User: The target is a DUF952 domain-containing protein from Parvularcula marina: MSPFREGYLYRLCCPAQWDGLRKCEHVPYSPDDAHDGFFHMSTPVQVLETAAKHYAMHPKLVAIGCPDSAPGELLKWEPSRGGALFPHVYGDVLTEWFDHLVPLIKQADGYVPVPGAEENI

The starting design is a 69-residue minibinder: MSEEEYRELVEIDREFDEGLEYLIERGLKELLAEYWRFYMRFVRKYDLETGRRKLEEARRIVEEVLRRQ

Predicted complex (target, then binder):
Amino acid sequence: MSPFREGYLYRLCCPAQWDGLRKCEHVPYSPDDAHDGFFHMSTPVQVLETAAKHYAMHPKLVAIGCPDSAPGELLKWEPSRGGALFPHVYGDVLTEWFDHLVPLIKQADGYVPVPGAEENI
Amino acid sequence: MSEEEYRELVEIDREFDEGLEYLIERGLKELLAEYWRFYMRFVRKYDLETGRRKLEEARRIVEEVLRRQ
């Protein structure tokens, strides 16, 4: 059973960045966010592929999650690679939205959750 | 923090990987969660004293497994 919650949106960061993120009111733009003009997020079924494709330099990651209702009308579902819809947030993403954390570790062919280490935050 | 302190923190972060990899290879998944919690306590403070202390505590999980072999 997946540790990711149905109806949630996830944002990836390395664990070292997590400490800084906790201290901020808003999630900072990544370079890709700044280029595109919106925050990139992932669904439960997208997050591991996103980690493997865009975060592969990190031995460890955390996926922090919020209900998909948290962004309200800022949330748009837009096509990306392969035509699948991805969640984009057009506006500030508040750190207070996030109430879930799923640790991920890199293995030979992608990331897997650390079993039993997911937590409410 | 200084560049030297930051490099040491990064090294402590990498050193946690050894125990994680060992516990995964041994199929000791219930201990992975406890190990990860020590790591996350380091991450929450991200200073050398906490990092060294939490790494030592996490390593005891691995050492206990090895001792039982």

Where do they meet?

Model: Two binder helices lie across a mix of target helix, strands and loops. On binder helix 1, Asp13 and Asp17 form salt bridges with the target's Lys60, while Leu20 and Ile24 rest on the target's Ile105. Helix 2 runs from the target's Val114 to Ala117 stretch across to its Pro15 and Arg22. All structures and binding effects here are computed, with designs compared by a model's rating of the interface, and nothing is measured.

User: With the starting design as the parent sequence, what does W36Y in helix 2 do?

Model: The modelled interface deteriorates. The binder's Trp36 spans the target's Lys60, Pro103, Val114 and Ala117, whereas tyrosine keeps only Pro103 and Val114. A single ring probably covers too little of this patch.

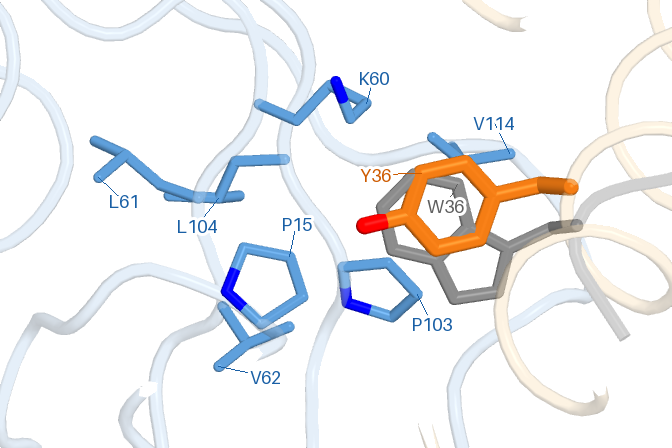
W36Y is shown with the old side chain gray, the new one orange and target residues blue, including Lys60, Pro103 and Val114. In every panel, a dashed line is a polar contact in that particular model; the discussion ignores those that don't recur across predictions.

User: What about R37M, next door?

Model: This mutant comes out behind in the prediction. The binder's Arg37 only grazes the target's Gly116, and methionine makes no lasting contact. Arginine may offer that loop's backbone a polar partner, which methionine cannot.

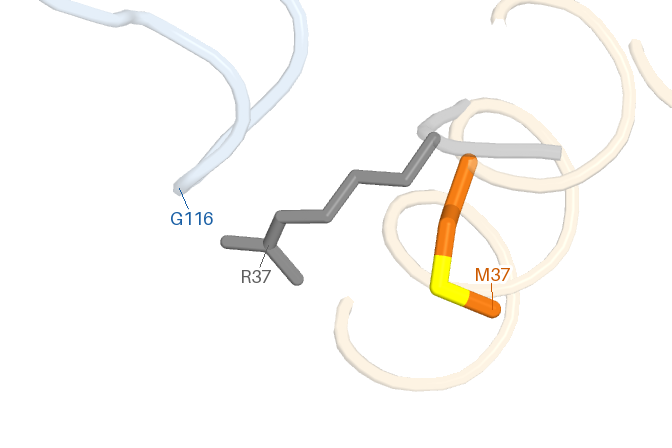
R37M is shown beside the target's Gly116.

User: And V43K, toward the end of helix 2?

Model: Predicted affinity is far lower. The binder's Val43 sits against the target's Pro15, and with lysine the binder can no longer be placed reliably. A long, charged side chain likely suits proline's nonpolar ring poorly.

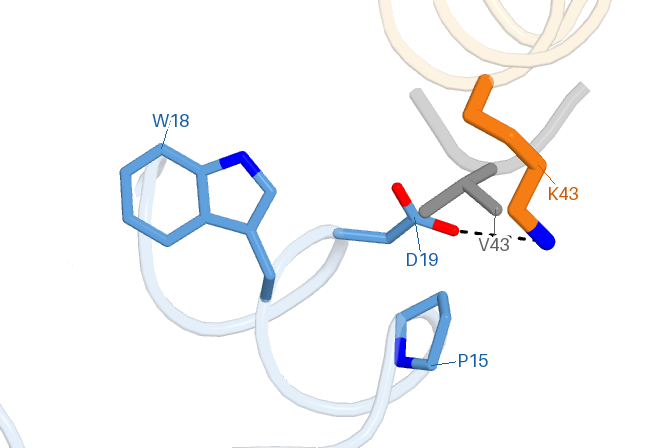
V43K is shown with the target's Pro15, Trp18 and Asp19.

User: How does Y39R fare, one turn earlier?

Model: It is far inferior by the score. The binder's Tyr39 lies against the target's Pro15 and Lys60, while the mutant has no dependable docked position. Arginine removes the ring and brings positive charge toward that lysine, and either could be responsible.

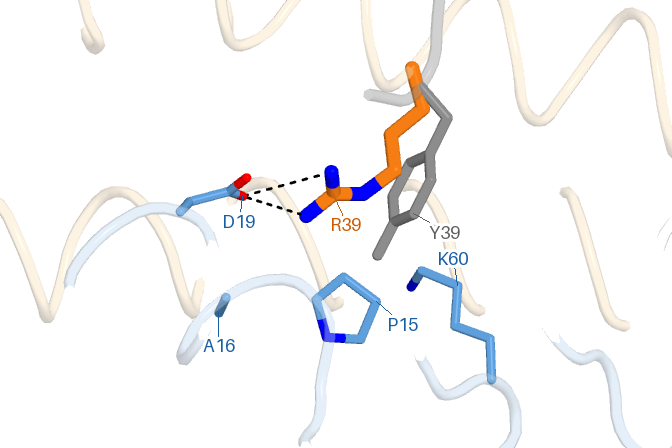
Y39R is shown with the target's Pro15, Ala16, Asp19 and Lys60.

User: What happens with V43L?

Model: Predicted affinity is lower. Leucine touches the target's Pro15 just as valine does, so the contacts do not explain the loss. The more compact valine may simply fit better.

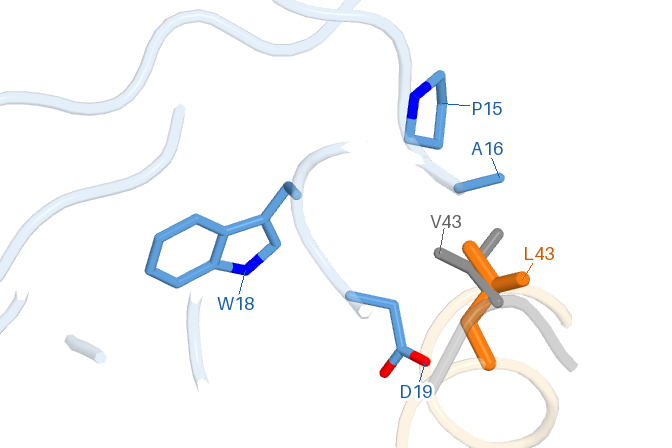
V43L is shown near the target's Pro15, Ala16, Trp18 and Asp19.

User: What about L20W/R44H, with one swap in each helix?

Model: The pair comes out behind in the prediction. The binder's Trp20 keeps leucine's contacts with the target's Lys60 and Ile105. Its His44 removes a like-charge pairing with the target's Arg22, but only brushes that residue and Asp19. Elsewhere, the binder's Asp13 loses its backbone hydrogen bond to Lys60, and its Lys29 and Ala33 come away from the target's Pro115 and Gly116. The bulky tryptophan might shift the binder, though the two effects cannot be separated.

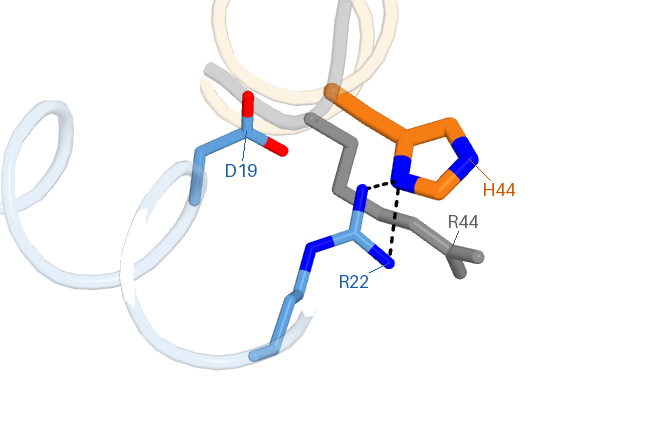
R44H is shown with the target's Asp19 and Arg22.

User: And W36D?

Model: The modelled interface deteriorates sharply. Tryptophan's broad contact with the target around Pro103 and Val114 gives way to an uncertain placement of the whole binder. Small, charged aspartate is presumably a poor cover for that largely nonpolar surface.

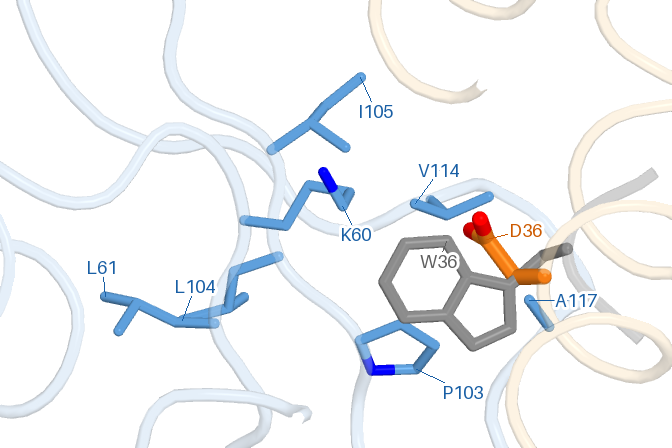
W36D is laid onto the earlier design's pose, with target residues including Lys60, Pro103, Val114 and Ala117.

User: What does K29R/R44E do, at opposite ends of helix 2?

Model: The modelled interface improves, and this mutant becomes the parent sequence. The binder's Arg29 rests on the target's Pro115 as lysine did. At binder position 44, a positive charge near the target's Arg22 turns negative and forms a salt bridge with it. The binder's Asp17 also gains packing against the target's Lys60. Replacing repulsion with attraction is a plausible explanation, but neither swap is tested alone.

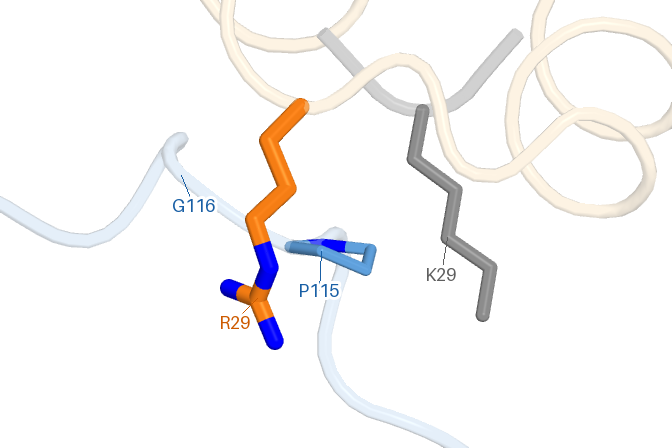
K29R is shown beside the target's Pro115 and Gly116.

User: How does W36Y behave in this new parent sequence?

Model: It comes out far behind in the prediction. Here the binder's Trp36 reaches the target's Pro15 as well as its earlier partners, and tyrosine leaves no trustworthy arrangement of the complex. In both backgrounds, being aromatic seems insufficient without tryptophan's size.

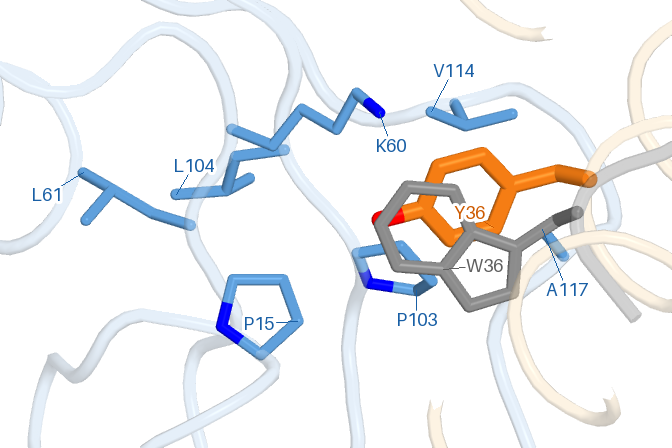
W36Y is shown among target residues including Pro15, Lys60, Pro103 and Val114.

User: What about D17A in helix 1?

Model: Predicted affinity is much lower. The binder's Asp17 both presses against the target's Lys60 and pairs with its charge. With alanine the docking becomes uncertain, suggesting that this salt bridge helps anchor helix 1.

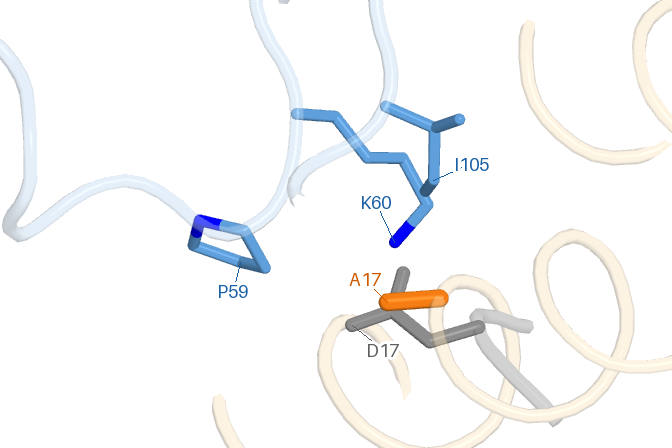
D17A is shown with the target's Pro59, Lys60 and Ile105.

User: And Y39E?

Model: This mutant is far inferior by the score. Tyrosine's contacts with the target's Pro15 and Lys60 are replaced by no clear binding mode. Glutamate could in principle pair with lysine, but both charges fare badly here, which points toward the loss of tyrosine itself.

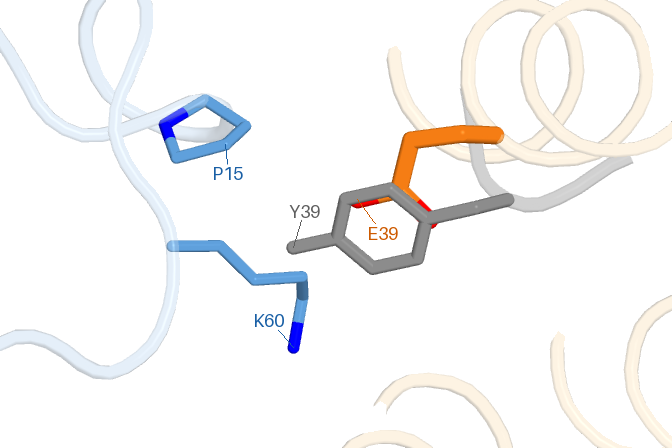
Y39E is laid onto the earlier design's pose beside the target's Pro15 and Lys60.

User: What comes of R14F/R29Q?

Model: The modelled interface deteriorates. On binder helix 1, Arg14 skims the target's Lys60, while phenylalanine finds no steady partner. The binder's Gln29 still meets the target's Pro115. Nearby, binder Ala33 gains contact with target Ala117, but binder Leu32 loses target Val114. Helix 2 may sit differently, and either swap could carry the cost.

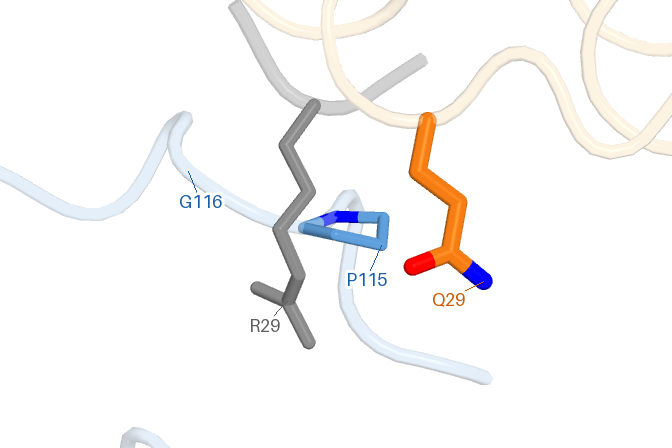
R29Q is shown with the target's Pro115 and Gly116.

User: How about R14D/A33M?

Model: Predicted affinity is far lower. In the parent sequence, Arg14 has only glancing contact with the target's Lys60, as does Ala33 with the target's Pro115, Gly116 and Ala117. The mutant cannot be positioned with confidence. Methionine may crowd that loop, although the charge reversal could also matter.

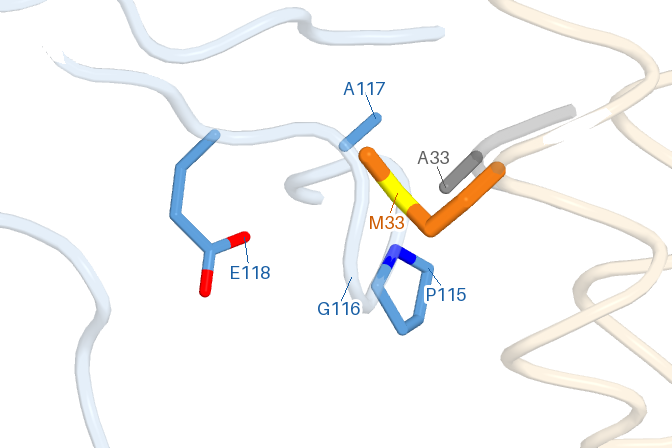
A33M is laid onto the earlier design's pose beside the target's Pro115, Gly116, Ala117 and Glu118.

User: And A33V alone?

Model: It comes out far behind in the prediction. Where alanine lightly meets the target's loop around Gly116, even valine leaves the complex unresolved. There may be room for only a small side chain, and valine is also less suited to a helix.

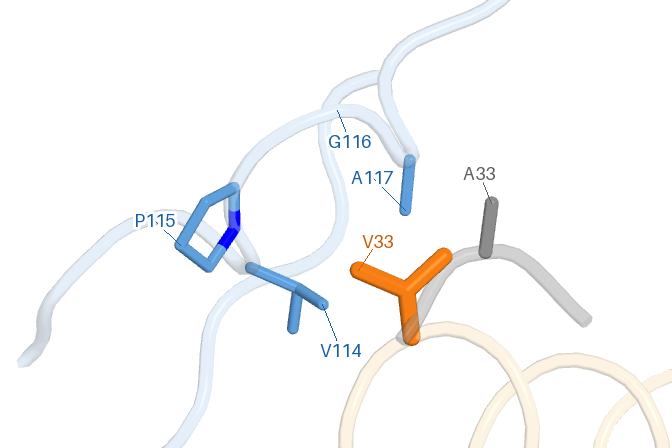
A33V is shown with the target's Val114, Pro115, Gly116 and Ala117.

User: What does E21L/Y39F do?

Model: The modelled interface deteriorates greatly. Glu21 on binder helix 1 sits at the fringe of the target's Ile105, Lys106 and Gln107, while binder Tyr39 meets the target's Pro15 and Lys60. No convincing placement survives the two swaps. Phenylalanine keeps the ring, so the cause could be the missing hydroxyl, the change from glutamate to leucine, or both.

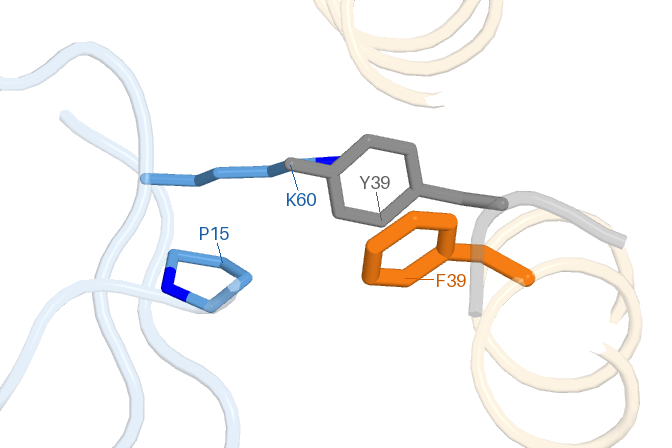
Y39F is shown with the target's Pro15 and Lys60.

User: What about R29F?

Model: It is inferior by the score. Phenylalanine retains arginine's contact with the target's Pro115. The binder's Leu20 and Trp36 gain packing with the target's Lys60 and Ile105, respectively, and its Arg37 gains a hydrogen bond to the target's Gly116 backbone. However, binder Asp17 loses packing with Lys60, and binder Leu32 with Pro115. These mixed changes give no clear reason for the result.

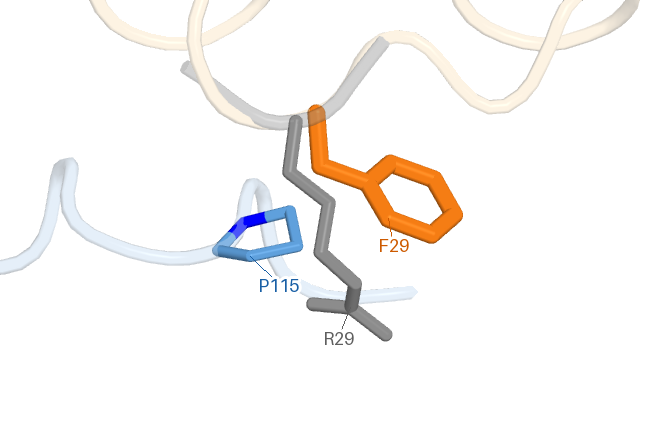
R29F is shown at the target's Pro115, with the old binder laid onto the new pose.

User: And Y39Q?

Model: Predicted affinity is much lower. Without tyrosine against the target's Pro15 and Lys60, the binder's position is again in doubt. Glutamine is neutral, so unwanted charge alone seems unable to explain this position's sensitivity.

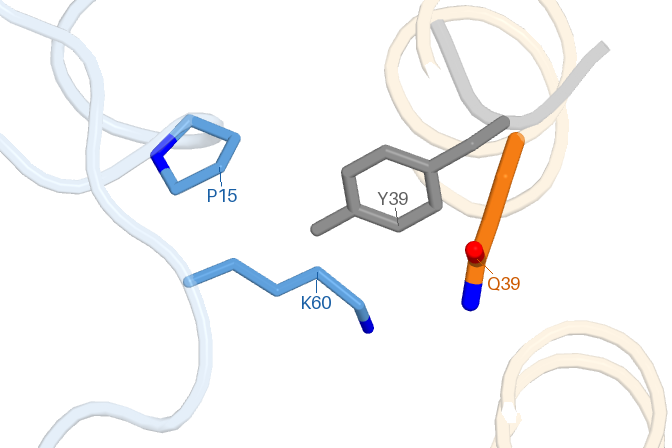
Y39Q is shown beside the target's Pro15 and Lys60.

User: What does I24Y in helix 1 do?

Model: It comes out ahead in the prediction and becomes the parent sequence. In the preceding parent, Ile24 only skirts the target's Ile105, Gln107 and Pro115. Tyrosine settles against the target's Ile105, Gln107 and Val112, probably because its longer, flat side chain reaches across those strands.

Other contacts rearrange. The binder's Asp17 shifts its packing from the target's Lys60 to Pro59 while keeping its salt bridge, and binder Leu20 moves from the target's Ile105 to Lys60. The binder's Trp36 picks up Ile105, and its Leu32 leaves Pro115.

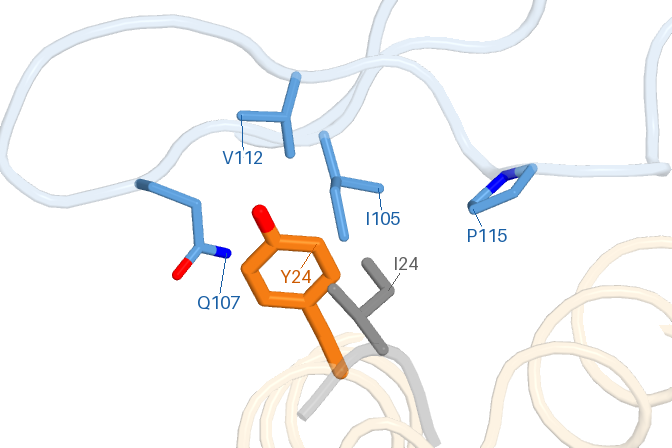
I24Y is shown with the target's Ile105, Gln107, Val112 and Pro115.

User: Which design is best overall?

Model: The one carrying I24Y/K29R/R44E, which is far superior to the start by the score and has a confidently predicted interface. Its sequence is: MSEEEYRELVEIDREFDEGLEYLYERGLRELLAEYWRFYMRFVEKYDLETGRRKLEEARRIVEEVLRRQ

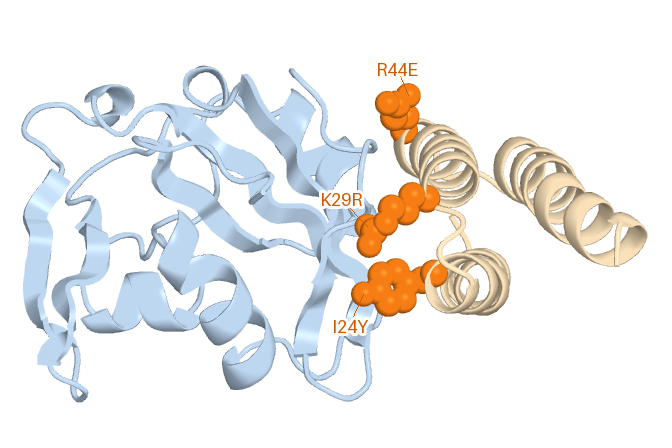
The final complex is shown with the target pale blue, the binder pale orange and the I24Y/K29R/R44E side chains as orange spheres.

User: What does this target want from a binder?

Model: The predictions favor acidic side chains around the target's Lys60, supplied by the binder's Asp13 and Asp17, although only Asp17 is tested. They also favor broad aromatic contacts: binder Trp36 over the target's Pro103 and Val114, binder Tyr39 against the target's Pro15 and Lys60, and binder Tyr24 across the target's Ile105, Gln107 and Val112.

Elsewhere on the binder, they prefer small Ala33, compact Val43 and Arg37, which ends up hydrogen bonded to the target's Gly116 backbone. The binder's Arg29 and Glu44 are favored as a pair, with Glu44 meeting the target's Arg22 in the final model through a backbone hydrogen bond in place of the earlier salt bridge.

The binder changes they disfavor most are shrinking Trp36, replacing Tyr39, removing the acid at position 17, enlarging Ala33 and putting lysine at position 43.